User: How can a small protein grip a surface that mixes arginines, which need polar partners, with aromatic and aliphatic groups that favor burial? The target is a gamma-butyrobetaine hydroxylase-like N-terminal domain-containing protein from Burkholderiaceae.

Target sequence: MTTPDRIELDHRAGTLSLVWADKAPQRISYATLRRECPCAQCRRLRIDGAKVPVVEGVFITHAEPMGYGVQLVFSDQHARGIFPWRYFDELALVDGPTRLLM

Starting minibinder: DEIIEEIREIIREFLEAIESGNPKELYRRNIERLKRLFGKAFEENTVSEKDFEGLFDRMAQASDAEEALDDFGNFFFELDPEGEAWFDALLAN

Folding the sequences together gives this model.
């Protein structure tokens, strides 16, 4: 399992960026990350056709990396989501490829 | 195979405990079963030791089935290529 070289939070853009040694960088909005939180509660909501509650202006307050992924803590106090590194490939397809300018 | 089916059984038991309002039911026993099953997955080279880094610490900190599913459920998809579809079908019921 590959871990990223760098995780960047851009609170102005409301995005998280992942920089990898050997694949294209990814940039994903905080709202998408919150909506697609992989915890069992949020998965159940999506499967049932319900909407995951995403507060306007949600942002990540803390990111805690670990060997297989990263825990993301959101401004609405939702902290249950541990995002496996490979899950971000699925999220990049939802938001499209991220390009780091410059 | 038998490791994947036993993990599925434990996940099903966690969900039943949560839905019945008793998320601590059999939790400690089931966590120890999971730790053994992941250890067997190492021996069979289904996953690497690096993939487990941090997972056991998280499982040891979880206090009930709901917390445990949040911590390891998505990691199960690394063990079982059909696990995500199976888990999503289980949740749909």
């Amino acid at each position: 399992m590959t871990t990223p070289d760098r995780i960047e939070l851009d609170h102005r853009a409301g995005t998280l960026s992942l920089v990898w040694a050997d694949k294209a960088p990814q940039r994903i909005s905080y709202a998408t990350l919150r909506r697609e939180c992989p915890c069992a509660q949020c998965r159940r909501l999506r499967i049932d056709g319900a909407k995951v509650p995403v507060v306007e202006g949600v942002f990540i307050t803390h990111a805690e990396p670990m060997g297989y992924g990263v825990q993301l803590v959101f401004s609405d106090q939702h902290a249950r989501g541990i995002f496996p590194w490979r899950y971000f490939d699925e999220l990049a397809l939802v938001d499209g490829p991220t390009r780091l300018l410059m | 195979d038998e490791i994947i089916e036993e993990i599925r059984e434990i996940i099903r038991e966690f969900l039943e405990a949560i839905e019945s309002g008793n998320p601590k039911e059999l939790y400690r026993r089931n966590i120890e079963r999971l730790k053994r099953l992941f250890g067997k997955a190492f021996e069979e080279n289904t996953v690497s030791e690096k993939d487990f880094e941090g997972l056991f610490d998280r499982m040891a900190q979880a206090s009930d089935a709901e917390e445990a599913l949040d911590d390891f459920g998505n990691f199960f998809f690394e063990l079982d290529p059909e696990g995500e579809a199976w888990f999503d079908a289980l949740l749909a019921n």

Expert: It has to cover greasy patches without stranding charges. Every structure here, and every gain, loss or tie, is computed rather than measured. Residues belong to the binder unless assigned to the target.

User: The start is our parent sequence, and it has no reliable pose to supply contacts. Suppose someone swaps in p.Phe77Asn/p.Asp88Val, in helices 4 and 5. Is that an upgrade?

Expert: No, a predicted downgrade. The variant doesn't dock convincingly either.

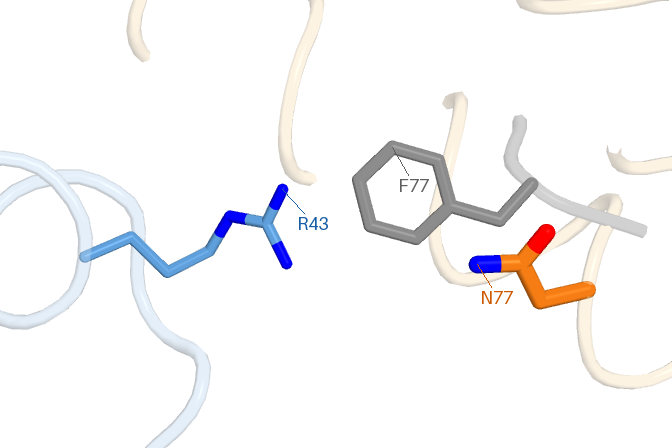
The p.Phe77Asn site near target Arg43, with old side chains gray, new ones orange and target residues blue. Dashes in these pictures mark polar contacts in a single prediction; only those that persist from model to model count as bonds in the text.

User: Would p.Arg58Glu/p.Phe75Met/p.Glu78Gln, in helices 3 and 4, be a stronger or weaker candidate?

Expert: Weaker, the prediction suggests, with no dependable contacts to explain why.

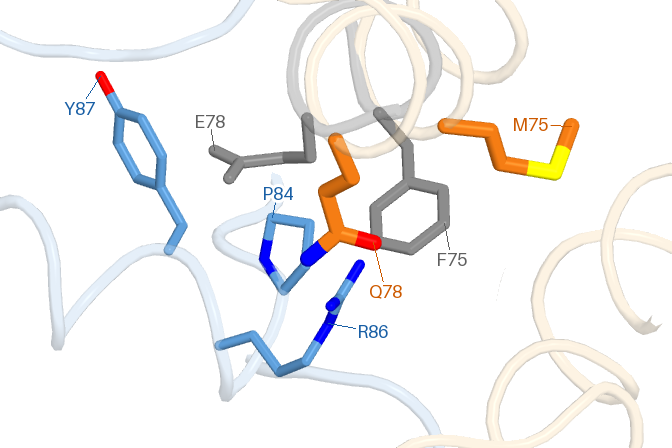
An overlay of p.Phe75Met/p.Glu78Gln near target Pro84, Arg86 and Tyr87.

User: Does p.Arg58Leu/p.Phe77Tyr cost us anything?

Expert: Yes, predicted binding falls. Removing a charge and adding a hydroxyl leaves the pose unresolved.

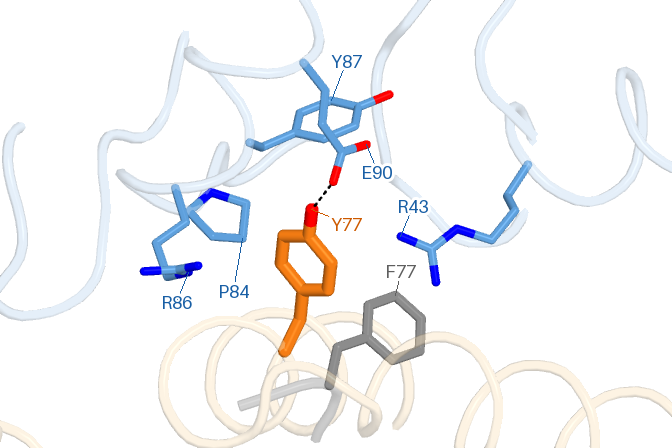
The p.Phe77Tyr site near target Arg43, Pro84 and Tyr87.

User: Would p.Arg58Leu/p.Glu84Ala/p.Asp88Glu, reaching into helix 5, be an upgrade?

Expert: No, a computed downgrade, again without a trustworthy interface.

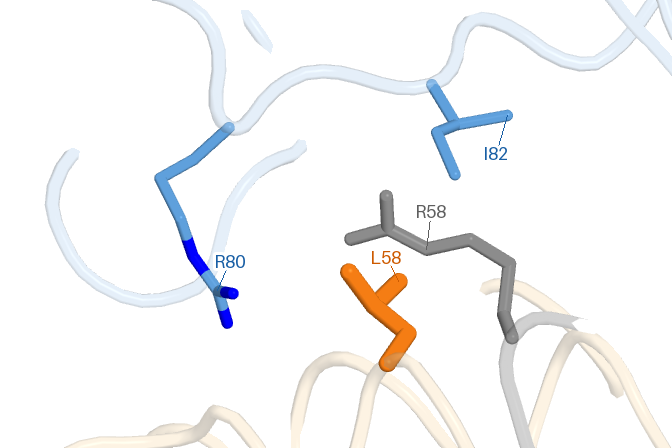
An overlay of p.Arg58Leu near target Arg80 and Ile82.

User: Is p.Glu67Asp/p.Leu91Phe, in helices 4 and 5, stronger or weaker?

Expert: Weaker, as modelled. Its placement stays uncertain, so the parent sequence stands.

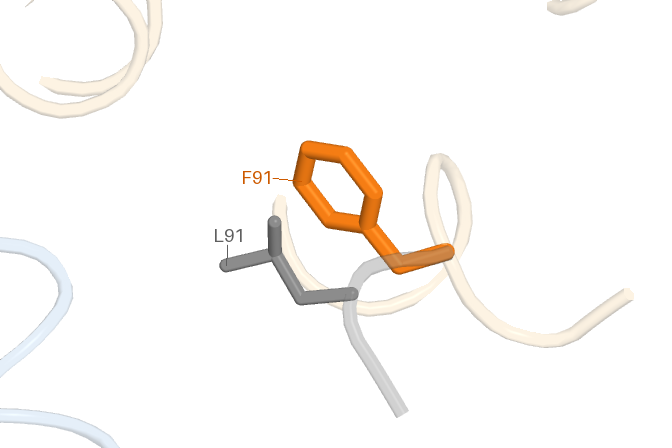
An overlay of p.Leu91Phe, with no target residue close enough to draw.

User: Is there a cost to p.Leu26Glu/p.Asp80Val, in helix 2 and the loop after helix 4?

Expert: No, predicted binding gains greatly, and this becomes the parent sequence. A credible pose appears, with the Val80 backbone hydrogen-bonding to target Arg86 and Glu26 making no lasting contact. Any residue offers a backbone, so the effect may be indirect, and neither mutation can be singled out.

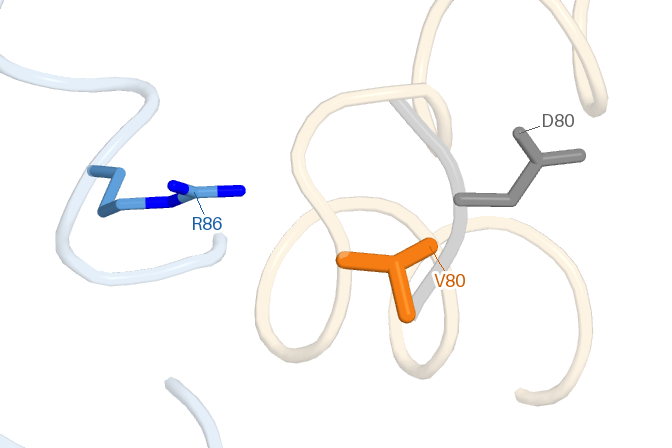
An overlay of p.Asp80Val near target Arg86.

User: Suppose we try p.Asp70Glu/p.Phe87Ile. Asp70, in helix 4, touches target Cys39, pairs with target Arg80 and hydrogen-bonds to the target's Ala40 backbone. Phe87, in helix 5, rests on target Ala40 and Arg43. An upgrade?

Expert: No, a large predicted downgrade, and the pose dissolves. Glutamate may overshoot a backbone bond that suits aspartate, or isoleucine may lack the ring's broad face.

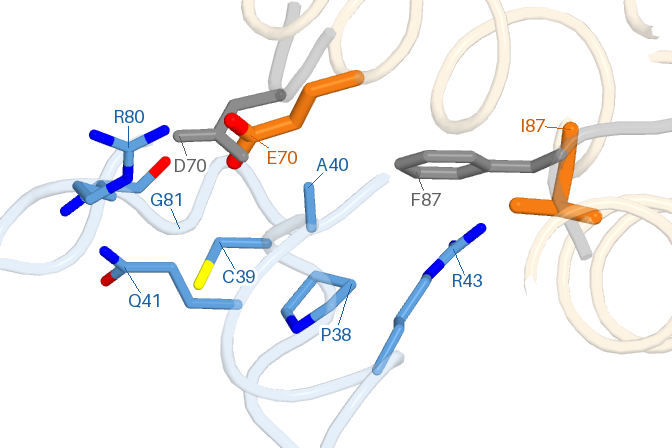
The p.Asp70Glu/p.Phe87Ile sites near target Cys39, Ala40, Arg43 and Arg80.

User: Take p.Asn74Ala/p.Phe77Gln/p.Glu78Gln in helix 4. Asn74 hydrogen-bonds to target Arg43 and the target backbone at Pro38 and Ile82. Phe77 covers target Pro84, Arg86 and Tyr87, and Glu78 bonds to the target's Trp85 and Arg86 backbone. Stronger or weaker?

Expert: Stronger, by prediction, so all three carry forward. Ala74 nestles against target Tyr68, Ile82 and Pro84, Gln77 takes over bonding to target Arg43, and Gln78 keeps the backbone bonds. A small nonpolar group flanked by neutral amides plausibly suits this greasy patch, although Val80 loses its bond.

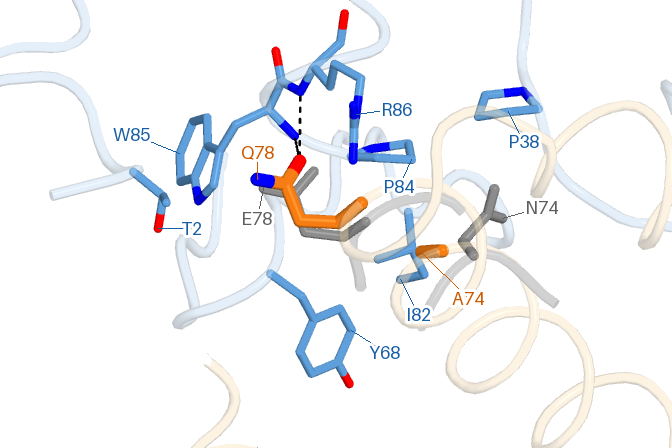
The p.Asn74Ala/p.Glu78Gln sites near target Tyr68, Ile82, Pro84, Trp85 and Arg86.

User: Does p.Glu66Thr/p.Asp70Trp/p.Gln78Leu cost anything? Glu66, in helix 4, forms salt bridges with target Arg44 and Arg80, while Asp70 and Gln78 hold the target backbone.

Expert: Yes, predicted binding drops sharply, and no reliable pose survives. Losing both acids and the amide probably strips away too much polar anchoring.

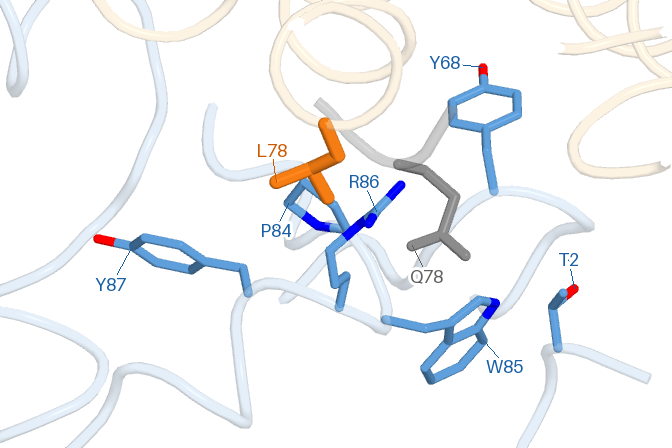
An overlay of p.Gln78Leu near target Tyr68, Trp85 and Arg86.

User: Would p.Phe75Tyr/p.Pro81Glu be an upgrade? Phe75 leans on target Tyr68, and the loop residue Pro81 only grazes target Arg86.

Expert: No, a steep computed downgrade, with the docking now uncertain. The hydroxyl may be awkward to bury, or the loop may need proline's rigidity.

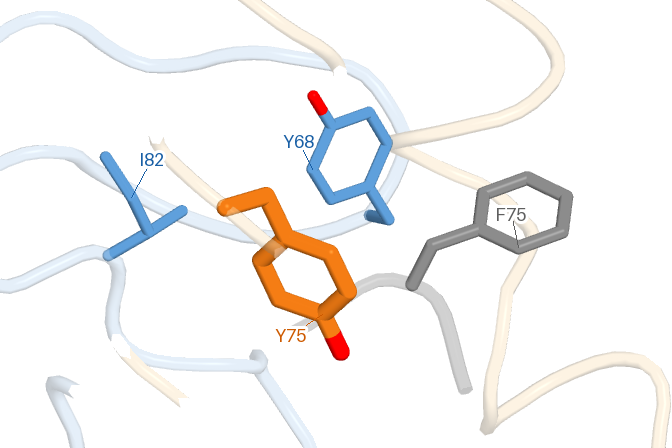
An overlay of p.Phe75Tyr near target Tyr68 and Ile82.

User: Is p.Asn30Val/p.Asp88Asn stronger or weaker? Asn30, in helix 2, has no stable contact. Asp88 forms a salt bridge with target Arg43 and touches target Ile47.

Expert: Neither; it is predicted to be about equivalent, so the parent sequence stays. Val30 remains uninvolved, while Asn88 hydrogen-bonds to target Arg43 and still meets target Ile47. The charge at 88 looks dispensable.

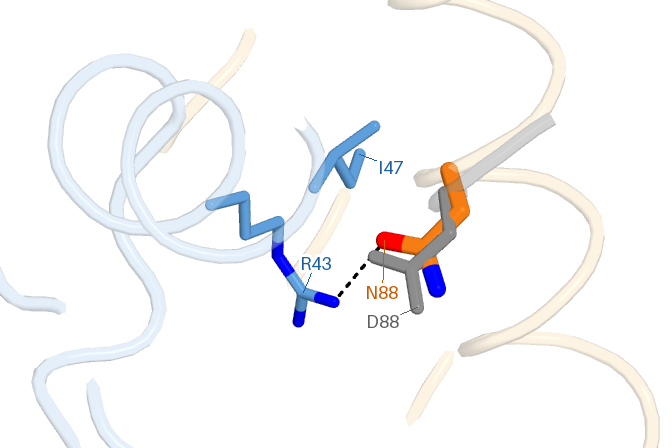
The p.Asp88Asn site near target Arg43 and Ile47.

User: Do we pay for p.Asp71His/p.Leu79Val/p.Asn93Gln? In helix 4, Asp71 hydrogen-bonds to target Tyr68 and touches target Ile82, while Leu79 brushes target Arg86. The terminal Asn93 has no steady partner.

Expert: No, modelled binding improves, making this the parent sequence. His71 retains those contacts and adds target Met66, Val79 reaches target Met1, and Gln93 stays free. Arg58 also pairs with target Glu64. A polar ring may suit this nonpolar stretch better than an acid, though the trial doesn't isolate it.

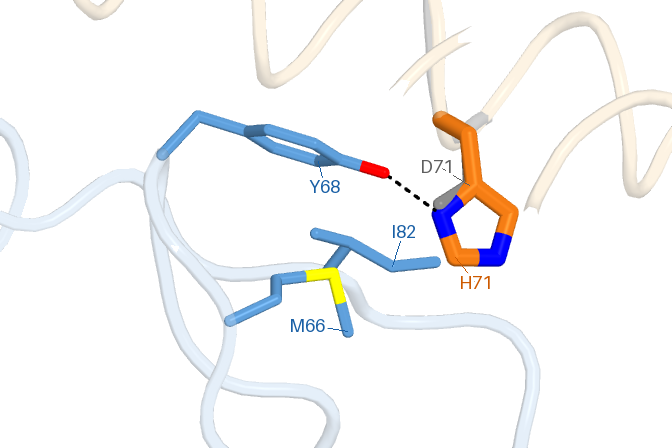
The p.Asp71His site near target Met66, Tyr68 and Ile82.

User: Suppose we use p.Glu84Asp/p.Phe87Trp/p.Asp88Ser. Both acids pair with target Arg43, Phe87 lies against it, and Glu84 also sits near the like-charged target Glu90. An upgrade?

Expert: No, a predicted downgrade. All three still meet target Arg43, Ser88 through a hydrogen bond, but Glu66 loses its bridge to target Arg44. The altered side-chain sizes may shift the binder's seating.

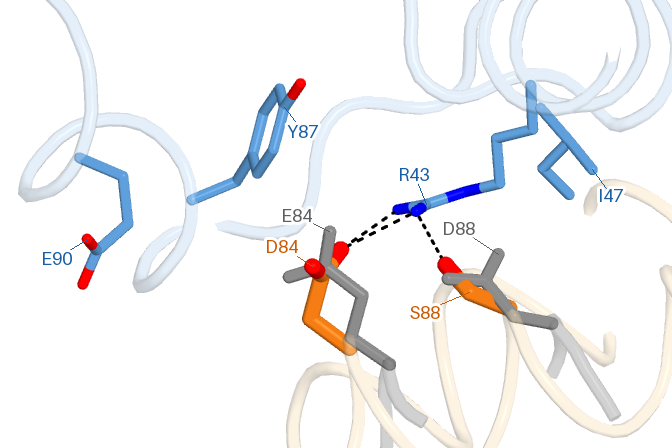
The p.Glu84Asp/p.Asp88Ser sites near target Arg43, Ile47 and Glu90.

User: Would p.Leu69Thr/p.Gln77Arg/p.Glu84Lys be stronger or weaker? Leu69, in helix 4, skims target Ala40 and Arg44, while Gln77 and Glu84 both engage target Arg43.

Expert: Weaker, in the prediction. Thr69 loses contact, Arg77 lies on target Pro84 and Tyr87, and Lys84 hardly reaches target Glu90. Target Arg43 loses both these partners and Phe87, probably because the new positive charges are poor neighbors for it.

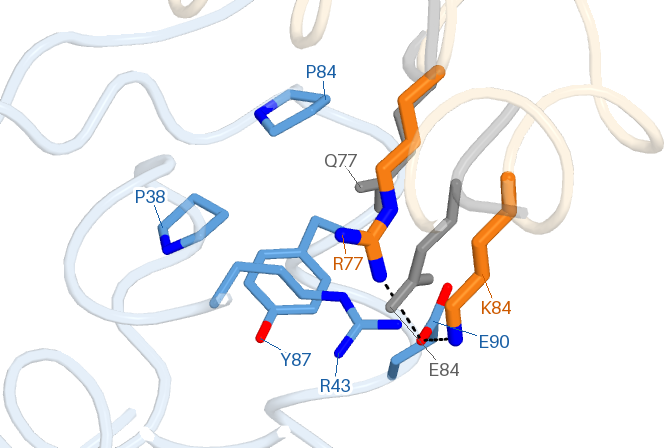
The p.Gln77Arg/p.Glu84Lys sites near target Arg43, Pro84, Tyr87 and Glu90.

User: Does p.Glu67Arg/p.Asp88Gly/p.Leu91Tyr cost anything? Glu67 just reaches target Arg80, Asp88 pairs with target Arg43, and Leu91 fits against target Ala40, Arg43 and Arg44.

Expert: Yes, a great deal of predicted binding. Arg67 brings a like charge against target Arg80, which loses its bridge to Asp64. Gly88 gives up target Arg43, and Tyr91 misses target Arg44. Repulsion and a glycine-loosened helix could both contribute.

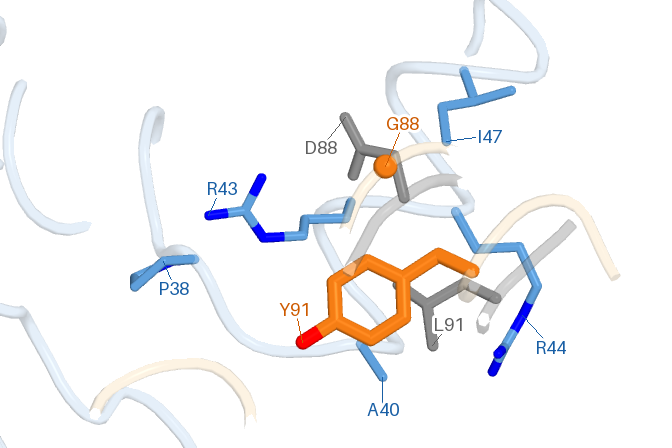
The p.Asp88Gly/p.Leu91Tyr sites near target Ala40, Arg43, Arg44 and Ile47.

User: Would p.Leu55Phe/p.Gln78Tyr/p.Leu91Met be an upgrade? Leu55, in helix 3, touches target Tyr68, as does Gln78 alongside its backbone bonds. Leu91 spans target Ala40, Arg43 and Arg44.

Expert: No, a large modelled downgrade. Phe55 and Tyr78 both meet target Tyr68, but the bonds to the target's Trp85 and Arg86 backbone vanish, and Met91 misses target Arg44. Ring packing apparently cannot replace those bonds, though the other mutations may share the blame.

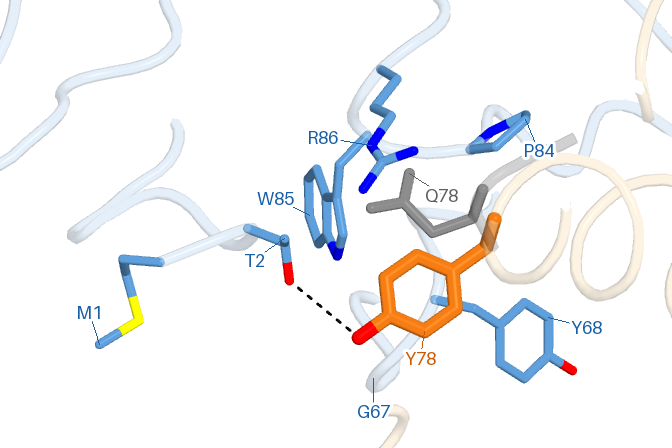
The p.Gln78Tyr site near target Tyr68, Trp85 and Arg86.

User: Is p.Leu55Met/p.Asp88Asn stronger or weaker? Leu55 rests on target Tyr68, and Asp88 pairs with target Arg43.

Expert: Stronger, as computed, so it becomes the parent sequence. Met55 stays on target Tyr68, while Asn88 trades the salt bridge for contact with target Ile47. Flexible methionine may fit the ring better, since p.Asp88Asn came out level earlier, but that trial had a different background and companion mutation.

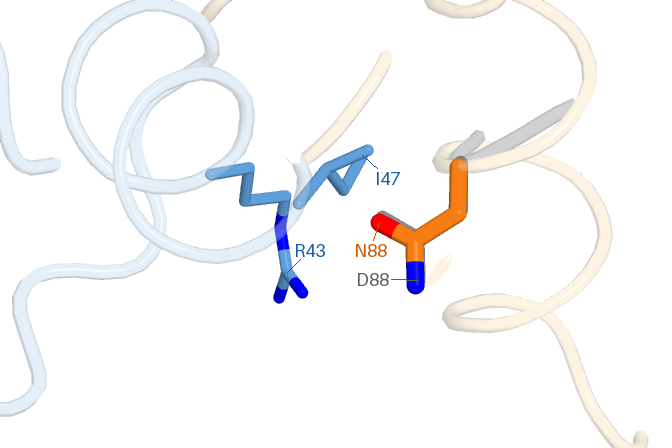
The p.Asp88Asn site beside target Arg43 and Ile47.

User: Which design comes out best, and what does this target want?

Expert: That last variant, which has a confident modelled interface and is predicted to bind far better than the start.

Final sequence: DEIIEEIREIIREFLEAIESGNPKEEYRRNIERLKRLFGKAFEENTVSEKDFEGMFDRMAQASDAEEALDHFGAFFQQVVPEGEAWFNALLAQ

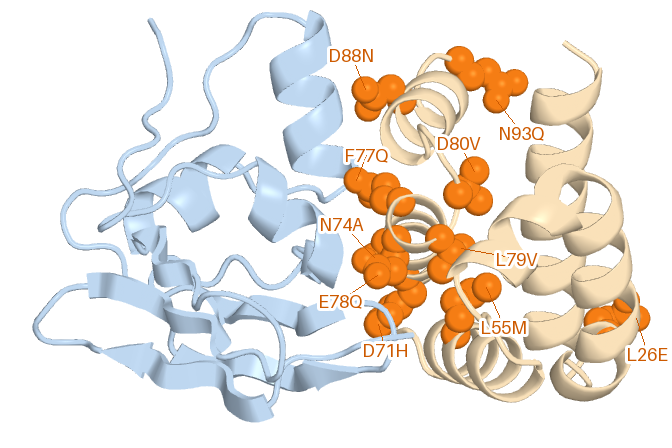
The final complex, with the target pale blue, the binder pale orange and side chains changed from the start as orange spheres.

The predictions favor helix 4 as the main contact, with a short acid at 70 for the target's Ala40 backbone and glutamine at 78 for its Trp85 and Arg86 backbone. Around target Met66, Tyr68 and Ile82, they favor Met55, a polar ring at 71, a small nonpolar residue at 74 and Phe75.

Target arginines are best met by acids or amides: Asp64 for Arg80, Glu66 for Arg44, and Gln77 and Glu84 for Arg43. Arg58 complements target Glu64. In helix 5, Phe87 and Leu91 cover target Ala40 and Arg43, and position 88 can be a neutral amide.

The predictions discourage positive charges facing those arginines, longer side chains at 70, leucine or tyrosine at 78, and aromatics at 91. Because mutations always come in groups here, each single-position preference remains an inference.